Student: The target is a bacterial DUF3168 domain-containing protein, possibly just one domain of it: MIKNLVQTTLDSALSGKDILVHDQTKSGDDASQYVVYSQSGDSEESFADDVPVMKKASISLKYYYRGSLVNTYAGRQAVRANEELIEASMSAAGFDLPFGKLDAGDVDDIGYFVTVFEFEYMRVI

The starting binder is an antibody Fv, numbered sequentially along each chain: VH: EVQLVESGGGLVQPGGSLRLSCAASGFTSPFYQMHWVRQAPGKGLEWVAYINTYTGGTSYADSVKGRFTISADTSKNTAYLQMNSLRAEDTAVYYCARLQIVPGGIDLYWGQGTLVTVSS VL: DIQMTQSPSSLSASVGDRVTITCRASQSIDNYLAWYQQKPGKAPKLLIYSADLLQSGVPSRFSGSRSGTDFTLTISSLQPEDFATYYCQQSSFYRGLGTFGQGTKVEIK

Predicted structure:
Amino acid sequence: MIKNLVQTTLDSALSGKDILVHDQTKSGDDASQYVVYSQSGDSEESFADDVPVMKKASISLKYYYRGSLVNTYAGRQAVRANEELIEASMSAAGFDLPFGKLDAGDVDDIGYFVTVFEFEYMRVI
Amino acid sequence: EVQLVESGGGLVQPGGSLRLSCAASGFTSPFYQMHWVRQAPGKGLEWVAYINTYTGGTSYADSVKGRFTISADTSKNTAYLQMNSLRAEDTAVYYCARLQIVPGGIDLYWGQGTLVTVSS
Amino acid sequence: DIQMTQSPSSLSASVGDRVTITCRASQSIDNYLAWYQQKPGKAPKLLIYSADLLQSGVPSRFSGSRSGTDFTLTISSLQPEDFATYYCQQSSFYRGLGTFGQGTKVEIK
Repeated sequence: MIKNLVQTTLDSALSGKDILVHDQTKSGDDASQYVVYSQSGDSEESFADDVPVMKKASISLKYYYRGSLVNTYAGRQAVRANEELIEASMSAAGFDLPFGKLDAGDVDDIGYFVTVFEFEYMRVI
Repeated sequence: EVQLVESGGGLVQPGGSLRLSCAASGFTSPFYQMHWVRQAPGKGLEWVAYINTYTGGTSYADSVKGRFTISADTSKNTAYLQMNSLRAEDTAVYYCARLQIVPGGIDLYWGQGTLVTVSS
Repeated sequence: DIQMTQSPSSLSASVGDRVTITCRASQSIDNYLAWYQQKPGKAPKLLIYSADLLQSGVPSRFSGSRSGTDFTLTISSLQPEDFATYYCQQSSFYRGLGTFGQGTKVEIK
């Protein structure tokens, strides 16, 4: 399953970073940073003789971090390094990031910032 | 201990062919990208080719397009560069490089290079 | 094709000097730029990735910065082991390695 690939990829890549990876919703609270992903789509993309020959899965991934983590230069660099690690590890697992990542800013005034990644996974069927 | 070992370099006449190999060992993570980078004697670095082992996607520098072919055998942890129609300007040390995700980080590993000399 | 124009092509400096090397991309490459150090007869060593992120194990006297399409590598206090050739490269972990600059040789004055 594509979600299992996302989970195992990020659990490995983010090992030791104090970043938990959640499917769909965060359970528990009080984390300084965390990841939430969900499958935002699954579609047939290309056809030969009216039979689909490719399939696309879409994964929406959000990296949340408290604003207090980026009050220092070292904290800002660590967050950016985590963003690069998420992008690189997902690419290593075969995901594409066609539109890049998006800094979505402060979420609902609760003191978290979020970076959004819209990943795609294409395969021949 | 992680290693990338290039092999297959040597002396070849213009118009000839060589196949370079890049064997990886000691890595605990799968790789998804392999690159070839070359350096002519006394000159700078020139990126040559890359392969994504999941998609089979490849890319080549304009200077080698149509003459060189990169491939990989993930079951042998090895990438290859087939070099055809070799020219004197292809004389260089050829490095392979592997991008690897490790627990908590990203590493870029380089081999030690293999010399290709194209001379009549 | 994106061209990476690196300057200067060489410079002479003394131990303790602040050294600055620049690299210009012919079009926007966002922060997808890496800096490498290479000593004679050795493979390149990654110093900086994503324009200003320091690779693990690299001394903090090395730093990178970006202004638009202009990128800078700075060595705050040059050490004897820093005499080498430095290369910038258009580089992204998910898109692979791209074009190198032509290099900057840092020599003992």

Where do they meet?

Tutor: Mainly along the target helix running through Q77 to A93. Light D52, S50 and L53 meet its polar stretch at Q77, R80 and E84. Heavy I101 and I106 cover the more hydrophobic patch around target A13, L85 and A88, while heavy Y32 and Y54 reach target A92 to G94. All structures and binding outcomes here are computed predictions, not measurements.

Student: What happens with heavy Y54L and light Y49N?

Tutor: Affinity is expected to stay about the same. In CDR-H2, leucine keeps the tyrosine's contact with target A93 but loses G94. The framework asparagine hydrogen bonds to target E84 instead of packing against it, and light Y32 gains a hold on target E87. Gains and losses may cancel, and the start remains the running best.

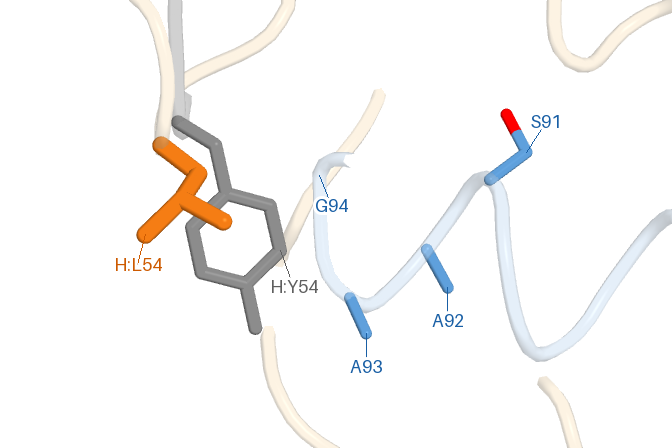
Heavy Y54L, with the old side chain gray, the new one orange, and target S91, A92, A93 and G94 blue. Here and below, any dashes link polar atoms that lie close in one sampled model; the discussion ignores those that don't recur across predictions.

Student: And heavy V102T with light Y94F?

Tutor: Predicted affinity is essentially unchanged, so neither swap is kept. Heavy 102 only grazes target A13 either way. In CDR-L3, removing the tyrosine hydroxyl costs a hydrogen bond with target S91, but the ring still lies against E87, which may be enough.

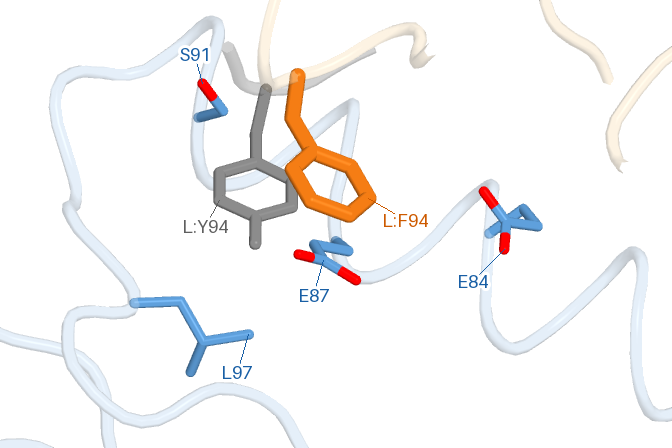
Light Y94F beside target E84, E87, S91 and L97.

Student: What about heavy F31L alone?

Tutor: This swap is expected to enhance affinity. The CDR-H1 phenylalanine has no stable contact, whereas leucine settles against target A92 and A93. A smaller, branched side chain plausibly fits their methyl groups better. Light Y94 also gains contact with target D96. This variant becomes the running best.

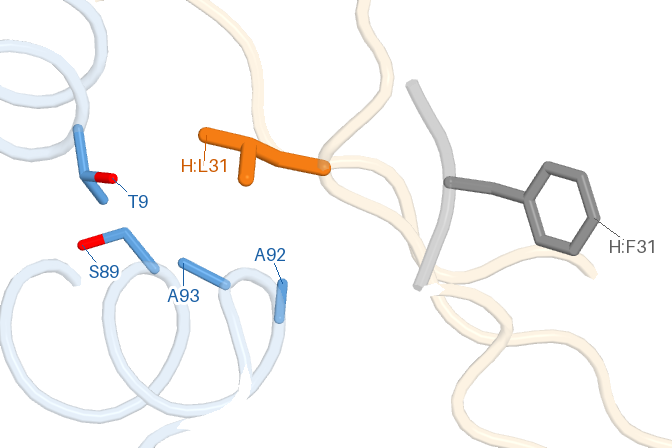
Heavy F31L near target T9, S89, A92 and A93, with the old binder overlaid on the new pose.

Student: How do heavy Y32W, light Y49W and light D52S fare?

Tutor: They are expected to reduce affinity sharply, and are dropped. The variant cannot be placed reliably on the target, so its contacts are unknown. Serine cannot keep light D52's salt bridge to target R80, and the tryptophans might crowd target A92 and E84, but no single swap can be blamed.

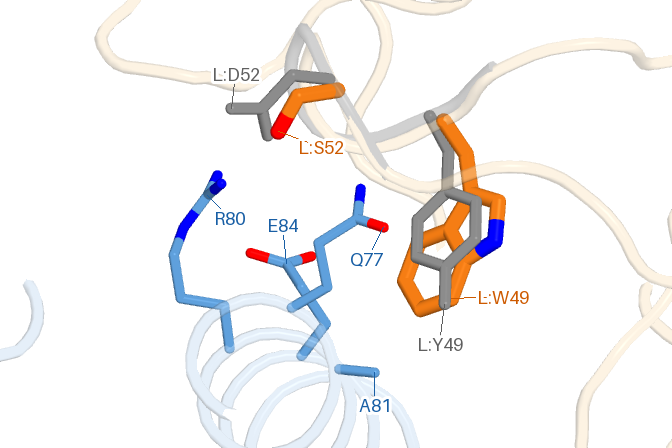
Light D52S and Y49W overlaid on the earlier pose, near target Q77, R80, A81 and E84.

Student: What about heavy Y32S with heavy G105A?

Tutor: Enhanced affinity is predicted, and both swaps join the running best. Serine sits against target A92, which the tyrosine only brushes, and neighbouring heavy Q33 now reaches it too. Less bulk may let CDR-H1 approach more closely. The CDR-H3 alanine hardly meets target L85, though it could stiffen its loop. Heavy I106 also gains target E84, and light D52 hydrogen bonds to target Y73. The credit belongs to the pair.

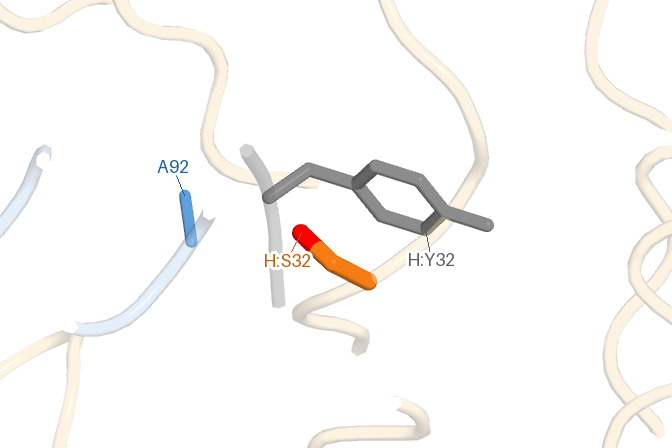
Heavy Y32S beside target A92, with the old binder overlaid on the new pose.

Student: And heavy S32I, light D52E and light Y94N?

Tutor: This set is expected to reduce affinity, so the running best stands. Isoleucine still meets target A92, but heavy Q33 no longer does. The longer glutamate keeps the salt bridge to target R80 and loses the bond to Y73. Asparagine hydrogen bonds to target E87 but gives up the tyrosine's contacts with E84 and A88. Any of these losses could matter.

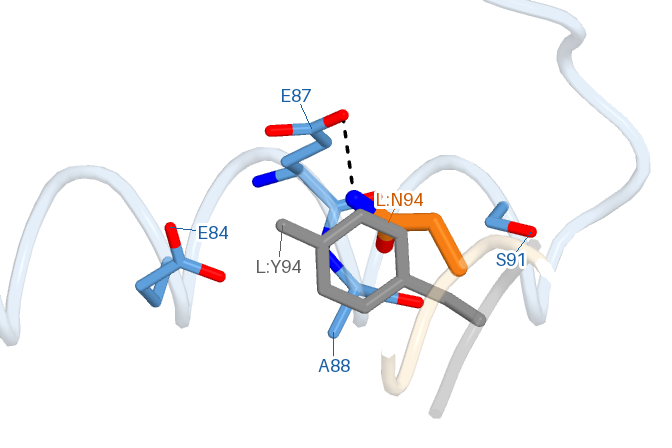
Light Y94N beside target E84, E87, A88 and S91.

Student: What does light S92R do?

Tutor: It is predicted to reduce affinity and is not kept. Neither residue at this CDR-L3 position holds a lasting contact. Light D52 loses its bond to target Y73 while light S50 gains one to target R80, so the contacts offer no clear explanation.

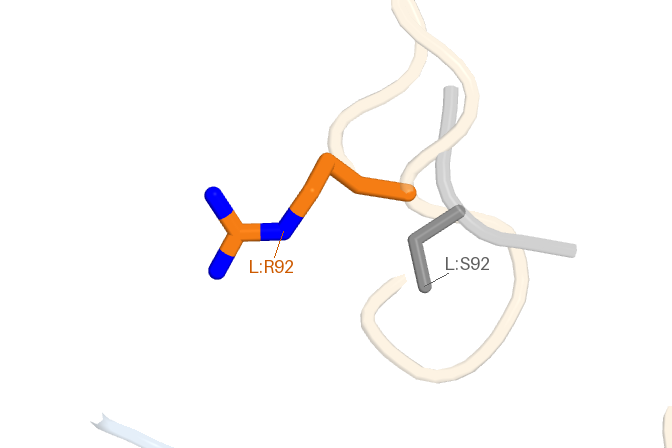
Light S92R, with the old binder overlaid on the new pose and no target residue close enough to draw.

Student: How about heavy Y50R, light S50L and light R95N?

Tutor: A large reduction in affinity is expected, and all are discarded. No trustworthy bound arrangement emerges. In the running best, light S50 hydrogen bonds with target R80 and E84, light R95 pairs with target E87, and heavy Y50 skims target S91. Removing a hydroxyl and a positive charge beside those glutamates could be costly, though the effects cannot be separated.

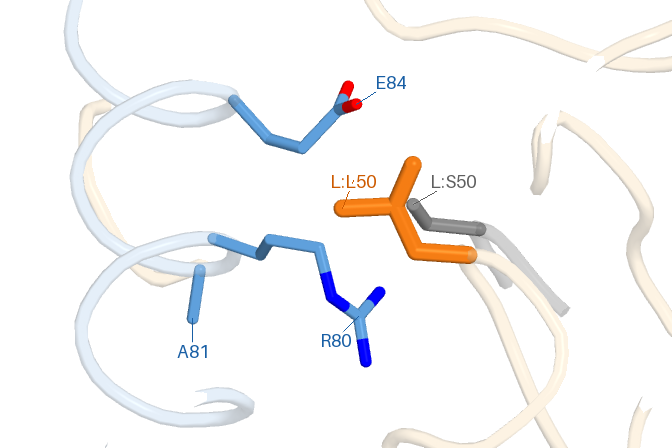
Light S50L overlaid on the earlier pose, near target R80, A81 and E84.

Student: And heavy L99F with light L53F?

Tutor: The pair is expected to reduce affinity greatly and is left behind. Heavy 99 goes from grazing target A88 to resting on A92, and light F53 keeps leucine's contacts with target Q77, R80 and A81. However, heavy Q33, T55 and I106 lose target A92, G94 and E84 respectively. The larger rings may shift the binder's seating.

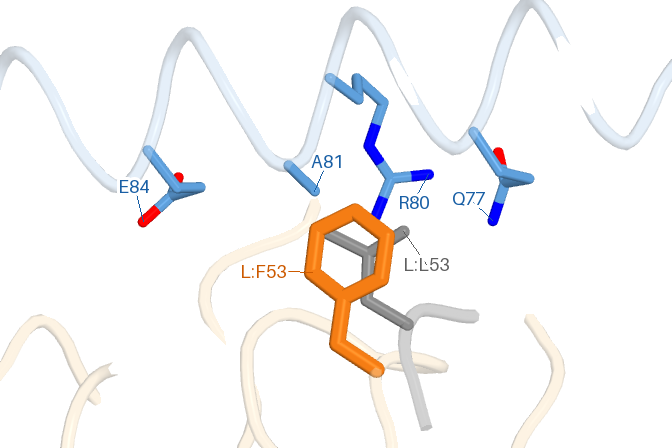
Light L53F against target Q77, R80, A81 and E84.

Student: What comes of heavy N52V, heavy G57K and light N31Y?

Tutor: Together they are expected to enhance affinity, making a new running best. In CDR-H2, valine trades a hydrogen bond to the backbone of target S91 for packing on A92, and lysine forms a salt bridge with target D96 where glycine has no steady contact. In CDR-L1, tyrosine lies against target R80, which asparagine scarcely reaches. Heavy Y54 loses target A93 and G94, but heavy T55 gains target Y121. Each swap seems chemically suited to its partner, though none is tested alone.

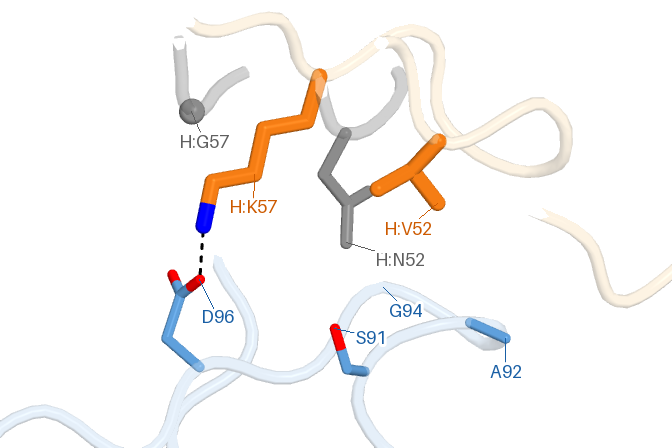
Heavy N52V and G57K beside target S91, A92, G94 and D96.

Student: What about light L53F by itself?

Tutor: Predicted affinity falls steeply, so leucine stays. The ring keeps target R80 and A81 but loses Q77, light S50 loses a hydrogen bond to target R80, and heavy I106 parts from target E84. The ring does retain Q77 when paired with heavy L99F, so a wider disturbance is a likelier cause than that one lost contact.

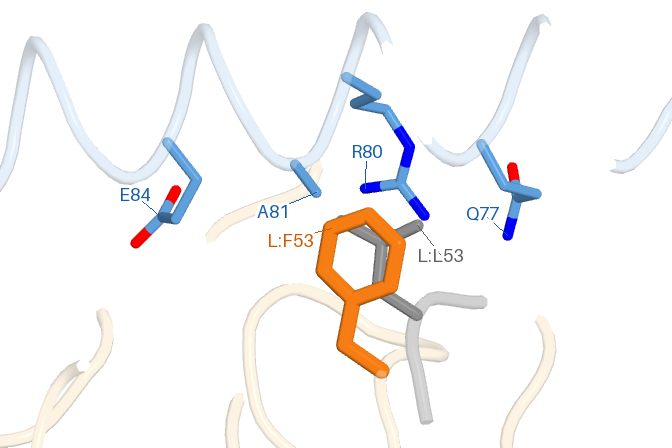
Light L53F with target Q77, R80, A81 and E84.

Student: And heavy M34T?

Tutor: No real change in affinity is expected, and methionine is retained. Neither side chain engages the target steadily. Contacts shuffle elsewhere, including loss of the salt bridge between light R95 and target E87, which suggests that bridge is not essential.

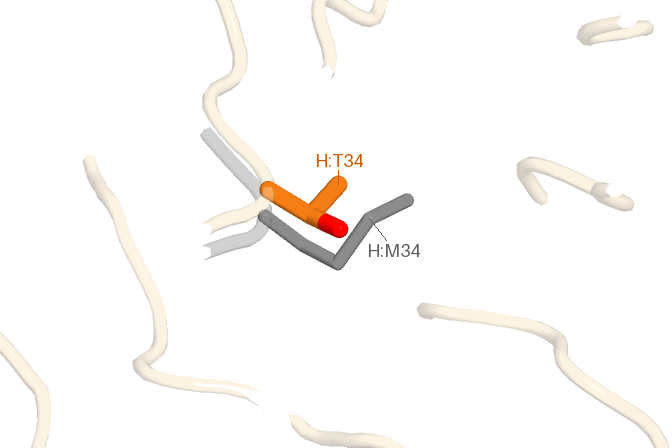
Heavy M34T, with no target residue close enough to draw.

Student: How does light G96R fare?

Tutor: It is expected to reduce affinity and is set aside. Neither residue makes a stable contact, so the interface does not explain this. CDR-L3 may need glycine's backbone freedom, but that is conjecture.

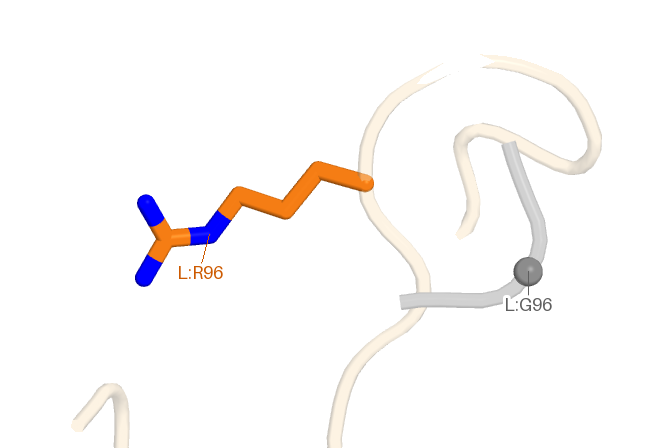
Light G96R, with the old binder overlaid on the new pose and no target residue near enough to show.

Student: What if heavy Q33E accompanies light S92R and G96R?

Tutor: Affinity is predicted to drop a long way, and the running best holds. The variant has no dependable pose. Before the swaps, heavy Q33 hydrogen bonds to target S91, light S92 brushes target E84, and light G96 has no steady partner. Each arginine is unfavorable alone, so the glutamate's share is unclear.

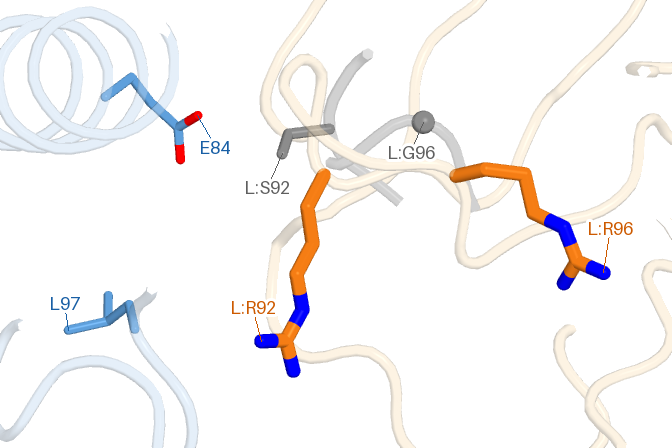
Light S92R and G96R overlaid on the earlier pose, near target E84 and L97.

Student: And heavy Q33E with light L53F?

Tutor: These swaps are expected to reduce affinity severely, and neither is kept. Glutamate loses glutamine's hydrogen bond to target S91, and phenylalanine loses target Q77. Heavy V52, I101 and I106 also shed contacts. Since light L53F alone gives a large predicted loss, this says little about heavy Q33E.

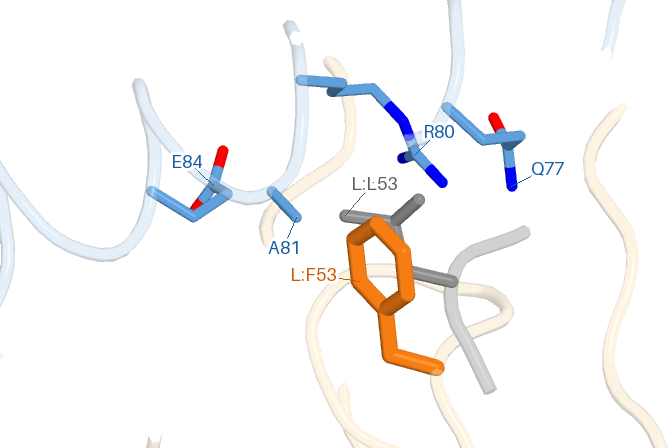
Light L53F next to target Q77, R80, A81 and E84.

Student: What does heavy A105I do?

Tutor: It is expected to leave affinity about level, so alanine stays. Alanine lightly touches target A13 and L85, and isoleucine only skims L85. The added bulk apparently finds nothing to fill.

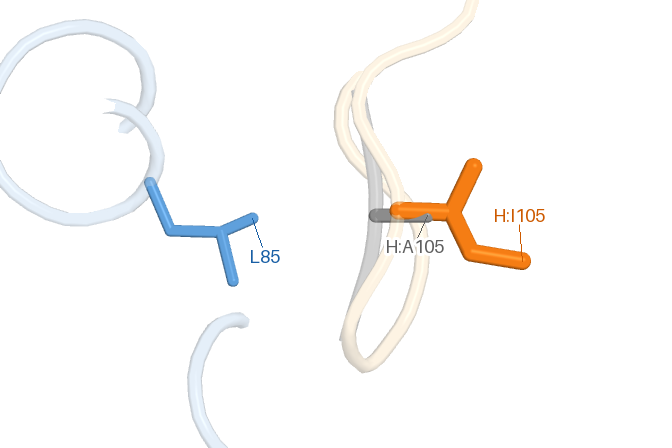
Heavy A105I beside target L85.

Student: Which design is best overall?

Tutor: The one carrying heavy F31L, Y32S, N52V, G57K and G105A with light N31Y: VH: EVQLVESGGGLVQPGGSLRLSCAASGFTSPLSQMHWVRQAPGKGLEWVAYIVTYTGKTSYADSVKGRFTISADTSKNTAYLQMNSLRAEDTAVYYCARLQIVPGAIDLYWGQGTLVTVSS VL: DIQMTQSPSSLSASVGDRVTITCRASQSIDYYLAWYQQKPGKAPKLLIYSADLLQSGVPSRFSGSRSGTDFTLTISSLQPEDFATYYCQQSSFYRGLGTFGQGTKVEIK

Its predicted affinity is far better than the start's, with moderate confidence in the modelled interface.

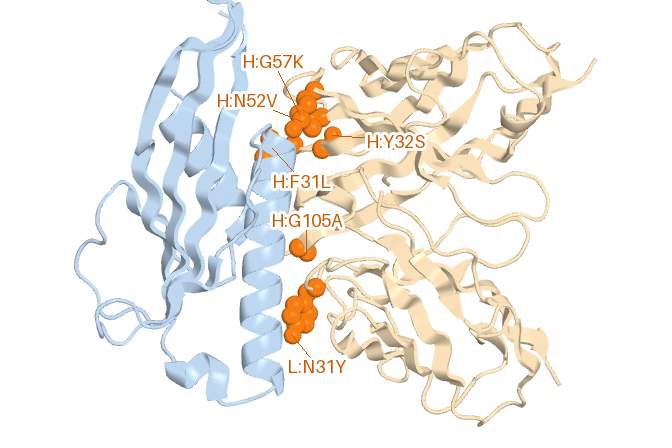
The whole final complex, with the target pale blue, the binder pale orange and side chains that differ from the start as orange spheres.

Student: So what does this target want from a binder?

Tutor: The predictions favor compact side chains around target A92 and A93: leucine at heavy 31 and, on evidence from combined swaps, serine at heavy 32 and valine at heavy 52. Aliphatic heavy I101 and I106 cover target A13, L85 and A88, while heavy G104 bonds backbone to backbone with target A13.

At the polar sites, they favor complementary partners: light D52 and Y31 for target R80, light S50 and Y49 for target E84, light Y32 and Y94 for target E87, heavy Q33 for target S91, and heavy K57 for target D96.

They argue most clearly against phenylalanine in place of light L53, and also against arginine at light 92 or 96. More tentatively, they discourage bulk at heavy 32 and replacing the short polar side chains at light 50 and 52.